Interviewer: The target is a NUDIX domain-containing protein from Micrococcales: MTVRSAGILLYRWNTEYRFEVWIAHMGGPFWAHKTDRSWSIPKGEYLDSEDPLTAALREFAEEMGMPAPALDYIPLGAFRQPSGKIITAFAAESDFQPEQIVSNTFALEWPKGSGVIRDFPEIDDARWVGEREARTKLVGGQLPILDALIAHLGKDNPAHQ

The starting design is a 68-residue minibinder: MRTPSEVIEEIYEKREEYFASTSKKRKDELYNELMALYKEYKAVEGMASPLLNSIVGEMMDQIIRHNQ

Co-folded model of the target and the binder:
């Protein structure tokens, strides 16, 4: 069975950068101390019966604690990961400015064998970053999503390859 | 039969050692061990939440991509 996720890549324009993207840091004991290759676009798993954009918007709201911007979203495509998981990504231009992030939590027995179930935030940070920082911070499997956004933004400009 | 938490912790420990290692031989050994642990995790993933399964999948994607 193929695991499917859908996610949102918000972007904006900055006078010091060509563009910035909104990314989120994965929480919990496996990721909390990592700074590189540990960030993701807001995304989540969904069942085949749900529309991918609907799922992406729902997951954005769950992870960010507030609704995704009401915008025209551009499909960036489907991106297969080494594990066989497929991420379907959508983009929109937005100046999304939350006061703070209110993340859902997940439960995990931690430490191993302790019998103690702890709650960890799914997302423990989120921010706007430029392209260079995004390429460093995003998990490697999501770099093609960023590339697809860049290609879309330059598609009708032959001088911009 | 180990619980998902027991398998995940070992996956995490070996992932940390994998990225810290400078020896190709040791990285290859750890990679093989990690693939075996992932197979073990897949056998018990029905006992874990979808969010936890997604977290493990992301750790494994990172390792596989690094190793080609």
């Amino acid at each position: 069975m193929t695991v499917r996720s859908a996610g949102i890549l918000l972007y904006r324009w900055n006078t010091e950068y060509r563009f910035e993207v909104w990314i989120a840091h994965m929480g919990g004991p496996f990721w909390a101390h990592k700074t590189d290759r540990s960030w993701s676009i807001p995304k989540g798993e969904y069942l085949d019966s749900e529309d991918p954009l609907t799922a992406a918007l729902r997951e954005f709201a769950e992870e960010m604690g507030m609704p995704a911007p009401a915008l025209d979203y551009i499909p960036l495509g489907a991106f297969r990961q080494p594990s066989g998981k497929i991420i379907t990504a959508f983009a929109a231009e937005s100046d999304f400015q939350p006061e703070q992030i209110v993340s859902n939590t997940f439960a995990l027995e931690w430490p191993k064998g302790s019998g103690v179930i702890r709650d960890f935030p799914e997302i423990d940070d989120a921010r706007w970053v430029g392209e260079r920082e995004a390429r460093t911070k995003l998990v490697g499997g999501q770099l093609p999503i960023l590339d697809a956004l860049i290609a879309h933004l330059g598609k009708d400009n032959p001088a911009h390859q | 039969m180990r619980t998902p938490s027991e398998v995940i912790e070992e996956i995490y420990e070996k992932r940390e050692e994998y990225f810290a290692s400078t020896s190709k031989k040791r990285k290859d050994e750890l990679y093989n061990e990690l693939m075996a642990l992932y197979k073990e995790y897949k056998a018990v993933e029905g006992m874990a939440s979808p969010l936890l399964n997604s977290i493990v999948g992301e750790m494994m994607d990172q390792i596989i991509r690094h190793n080609q």

Where do they meet?

Designer: Every structure and outcome here is computed rather than measured. Two binder helices lie across target loops and strands. Helix 1 touches the target's F30, K34, W110 and K112. Helix 3 covers its aromatic F30, W31 and F106, and extends to the loop holding P82 and S83 and on to G140 and G141.

Interviewer: What happens with D to V at position 61, in binder helix 3?

Designer: The candidate ranks far lower than the start, which remains the baseline. D61 rests against the target's P82 and hydrogen-bonds to the backbone and side chain of S83. Valine yields no reliable predicted placement, plausibly because its side chain cannot make those bonds.

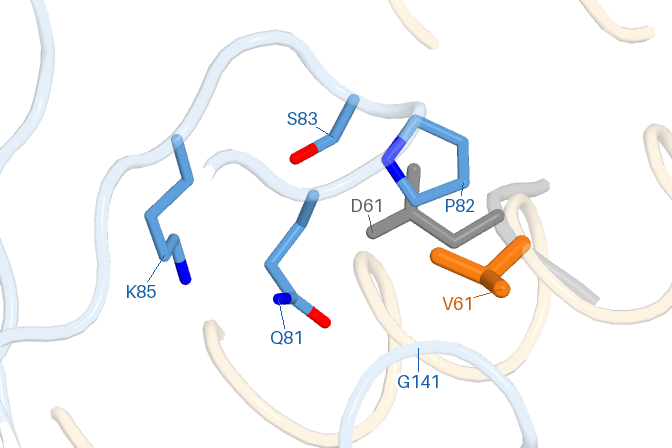
D to V at position 61, with the old side chain gray, the new one orange, and target residues including P82 and S83 blue. The close-ups each come from a single predicted structure, whose polar contacts are dashed; the text follows the consensus of the predictions, so the two can differ.

Interviewer: And S to N at position 54, in the same helix?

Designer: It ranks about the same, so serine stays. S54 only grazes the target's K43, E45 and K85. The longer asparagine hydrogen-bonds to both lysines, with no evident benefit.

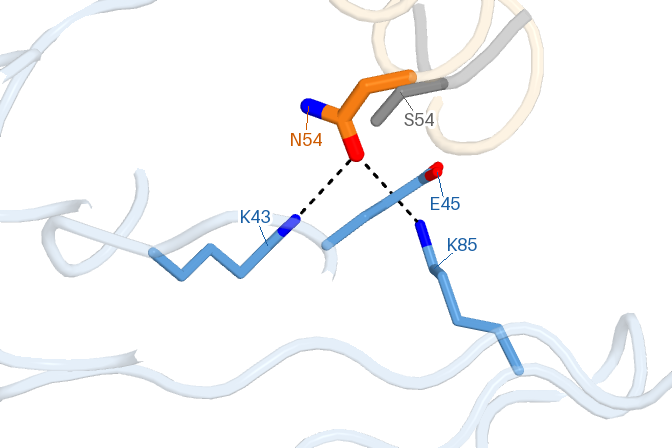
S to N at position 54, near target K43, E45 and K85.

Interviewer: What about D to E at position 61?

Designer: This ranks higher and becomes the baseline. Glutamate keeps both hydrogen bonds to the target's S83 and leans on that residue instead of P82. The whole binder also shifts, gaining backbone bonds to the target's A107 and E109 while losing one to F30 and a salt bridge to K34, so the gain may not be local.

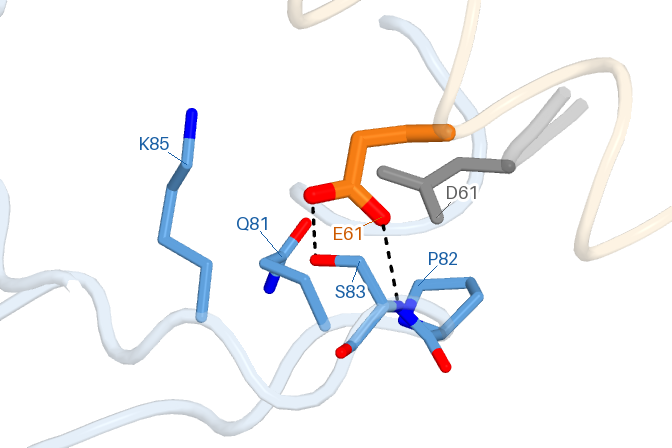
D to E at position 61, beside target P82 and S83.

Interviewer: How does R to W at position 65 fare?

Designer: It ranks higher and is carried forward. Near the end of helix 3, arginine touches the target's P82 and G140. Tryptophan keeps both and adds R37, suggesting that a broad ring suits this surface. Helix 1 also regains its bonds to the target's F30 and K34, giving up those to A107 and E109.

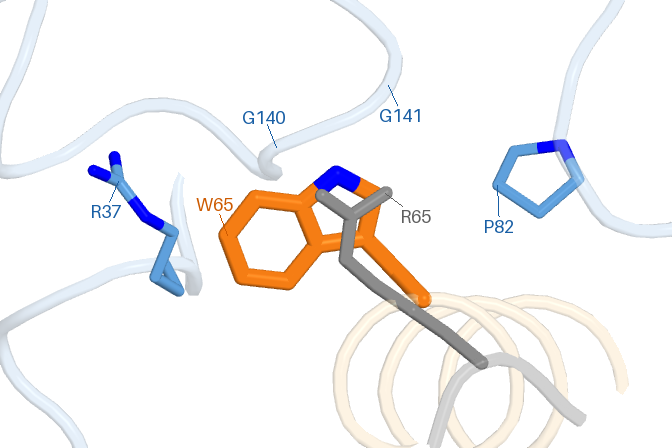
R to W at position 65, with target R37, P82 and G140.

Interviewer: And E to W at position 61?

Designer: That ranks far lower, and glutamate stays. E61 touches the target's Q81 and hydrogen-bonds to S83, whereas tryptophan leaves the binder's placement uncertain. Like valine, it has no side-chain oxygen to accept hydrogen bonds, which this loop appears to need.

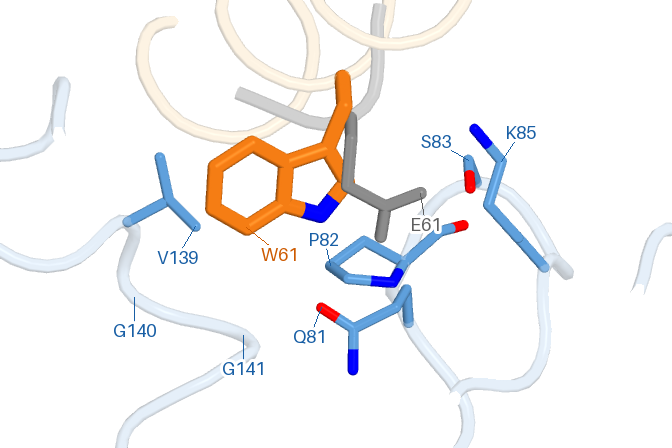
E to W at position 61, near target Q81, P82 and S83.

Interviewer: What does I to Q at position 55 do?

Designer: The candidate ranks higher and takes over as the baseline. Isoleucine, in helix 3, lies against the target's F30 and F106. Glutamine preserves those contacts and adds a hydrogen bond to W31, although the binder's M59 loses touch with that ring. The amide probably helps by satisfying a polar group within an aromatic patch.

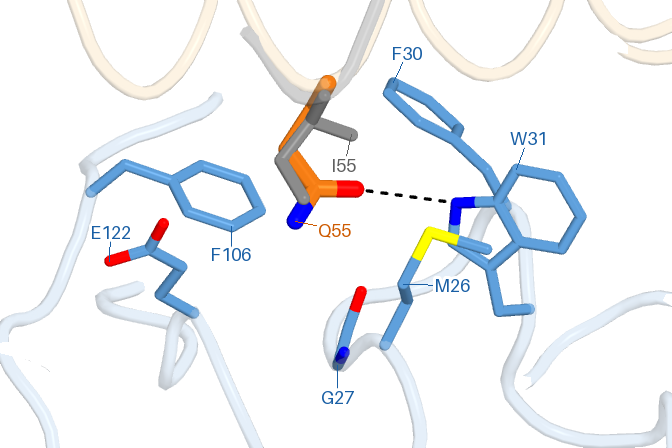
I to Q at position 55, among target F30, W31 and F106.

Interviewer: What about S to M at position 49, in a binder loop?

Designer: The ranking hardly moves, so the edit is left out. Serine only brushes the target's F106, while methionine settles against F106 and A107. Restraining a flexible side chain may offset the added contact.

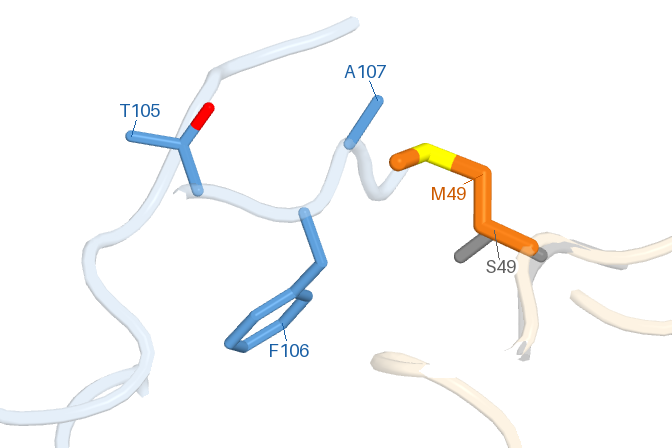
S to M at position 49, beside target F106 and A107.

Interviewer: And E to T at position 9, in helix 1?

Designer: It ranks higher, and T9 is kept. Threonine still touches the target's K112 but gives up glutamate's salt bridge to it, so the local contacts don't explain the gain. Among changes elsewhere, the binder's M59 returns to the target's W31, and the binder's L51 reaches the target's E122.

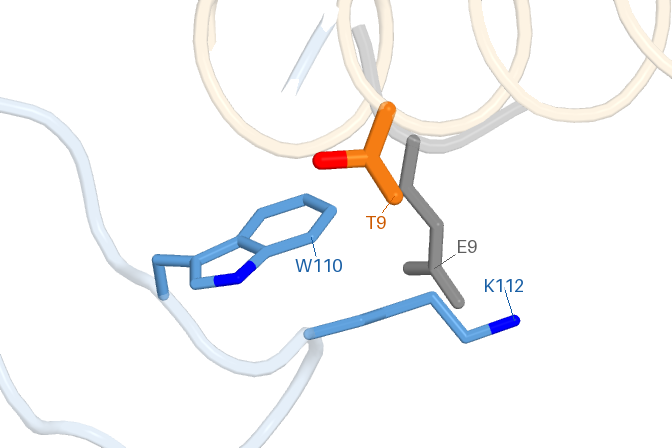
E to T at position 9, near target W110 and K112.

Interviewer: How does R to L at position 15 compare?

Designer: It ranks far lower, so arginine remains. R15, in helix 1, hydrogen-bonds to the backbone of the target's F30, despite sitting near the positive K34. Leucine removes that like-charge pairing and touches F30, but cannot make the bond. The salt bridge from binder E16 to target K34 also goes, as does binder I8's contact with F30. Arginine seems to hold this helix in place.

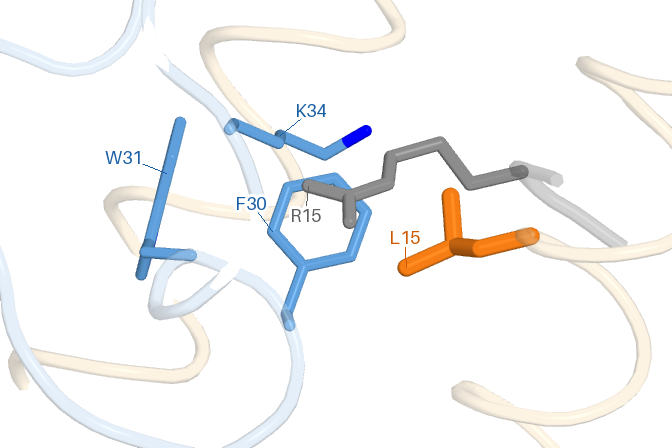
R to L at position 15, with target F30, W31 and K34.

Interviewer: What happens with E to D at position 61 on this baseline?

Designer: The two rank about level, and E61 is retained. Aspartate keeps both bonds to the target's S83, touches P82 and forms a salt bridge with K85. Glutamate's earlier advantage apparently depends on the rest of the binder, while the bonds to S83 are common to both acids.

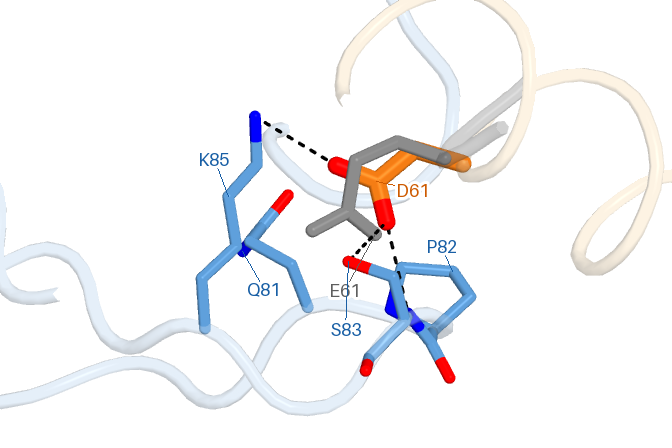
E to D at position 61, beside target P82, S83 and K85.

Interviewer: And E to D at position 10?

Designer: There is no real change in rank, and the baseline stands. E10, in helix 1, has no lasting contact with the target. Aspartate forms a salt bridge with the target's K112, but such pairs often add little when exposed to water, which may apply here.

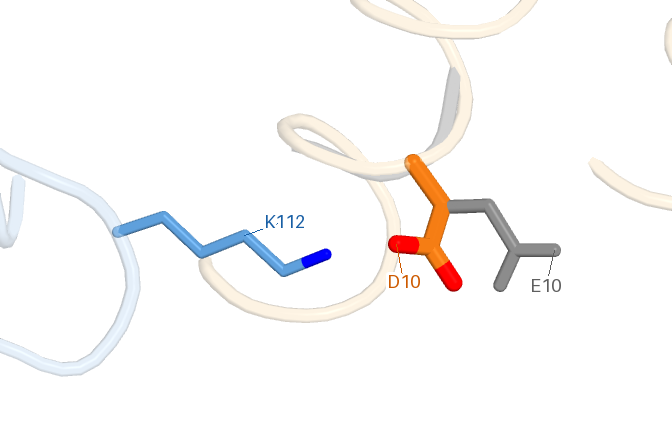
E to D at position 10, near target K112.

Interviewer: What about I to A at position 8?

Designer: Alanine ranks higher and joins the baseline. Both residues touch the target's F30. With alanine, the binder's S5 gains a hydrogen bond to the backbone of target E109, though binder E6 also comes near that residue's like charge. A smaller side chain may let helix 1 settle more favorably.

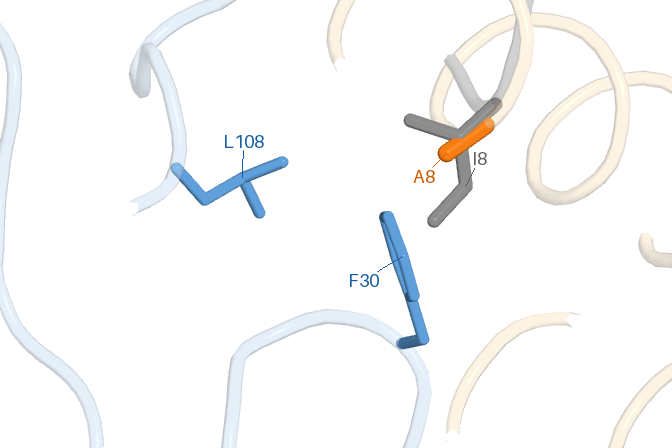
I to A at position 8, with target F30 and L108.

Interviewer: How does L to V at position 51, in helix 3, fare?

Designer: It ranks about even with the baseline, which keeps leucine. L51 touches the target's N104, T105, F106 and E122. The shorter valine reaches only F106 and E122, suggesting that the other contacts are dispensable.

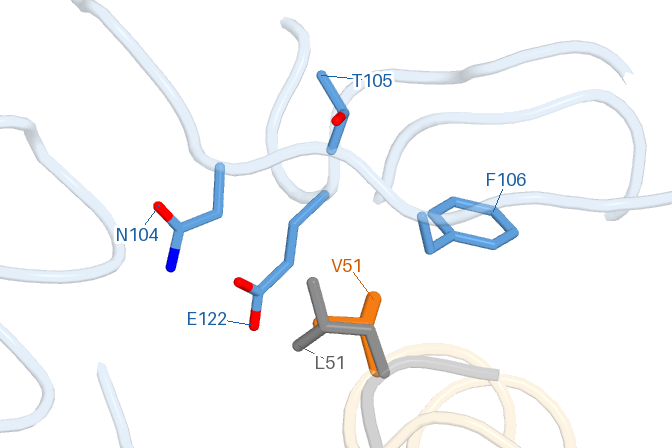
L to V at position 51, near target N104, T105, F106 and E122.

Interviewer: And Y to H at position 12, in helix 1?

Designer: The rank is essentially unchanged, and tyrosine stays. Y12 lies against the target's F30 and W110, while histidine keeps only F30. A ring against F30 may be enough here.

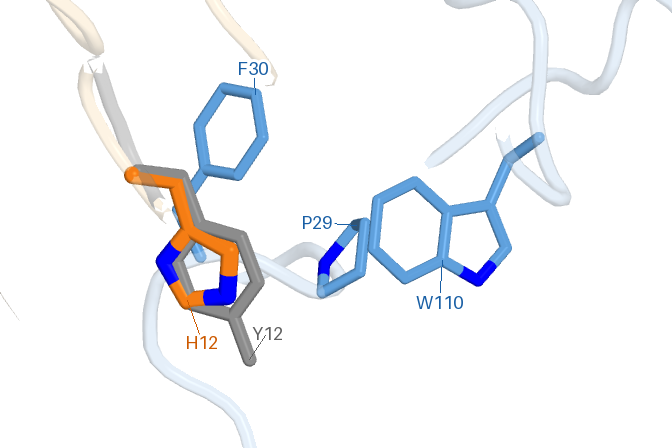
Y to H at position 12, beside target P29, F30 and W110.

Interviewer: What does Q to N at position 62 do?

Designer: This candidate ranks much the same and is not carried forward. From helix 3, glutamine touches the target's W31 and hydrogen-bonds to the backbone of R37. The shorter asparagine keeps only W31, and binder E16 loses its salt bridge to target K34. Neither lost interaction seems essential.

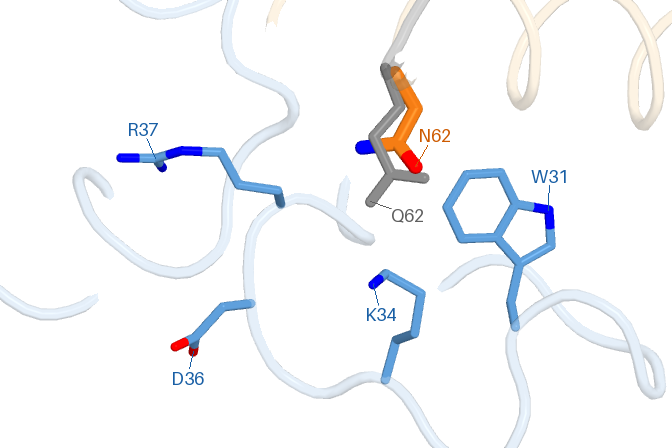
Q to N at position 62, with target W31, K34 and R37.

Interviewer: And W to Y at position 65?

Designer: They rank about equally, so tryptophan remains. Tyrosine still covers the target's P82 and G140, but loses the R37 contact and a hydrogen bond to the G140 backbone. Tryptophan's advantage over arginine may therefore owe more to having an aromatic ring than to reaching R37.

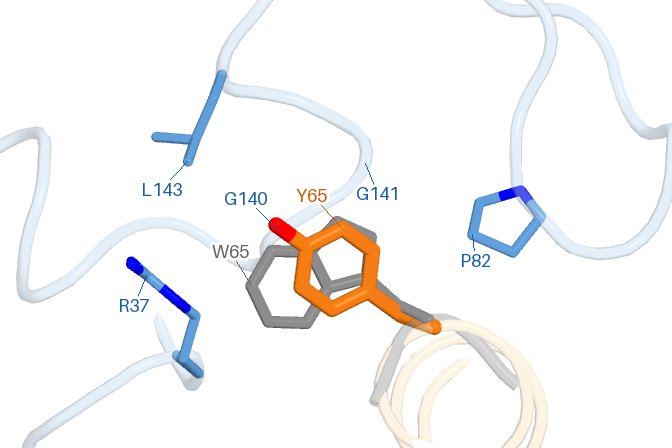
W to Y at position 65, near target R37, P82 and G140.

Interviewer: Which design ranks highest overall?

Designer: The one carrying A8, T9, Q55, E61 and W65. It ranks far higher than the start, and its interface is predicted with confidence.

Its sequence is: MRTPSEVATEIYEKREEYFASTSKKRKDELYNELMALYKEYKAVEGMASPLLNSQVGEMMEQIIWHNQ

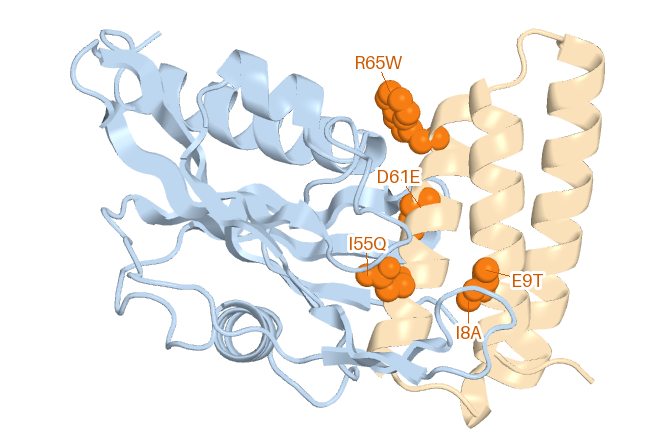
The final complex, with the target pale blue, the binder pale orange, and side chains that differ from the start as orange spheres.

Interviewer: What does this target want from a binder?

Designer: On binder helix 3, the predictions favor an acid at 61 to hydrogen-bond with target S83, glutamine at 55 to meet target F30 and F106 while bonding to W31, and an aromatic ring at 65 over target P82 and G140. On helix 1, they favor arginine at 15 for the target's F30 backbone, a small residue at 8 and, for less clear reasons, threonine at 9. Binder positions 12, 51 and 62 tolerate smaller, related side chains.

The edits to avoid are hydrophobic replacements at 15 and 61, which rank far lower. Extra contacts from positions 10, 49 and 54 bring no clear predicted gain.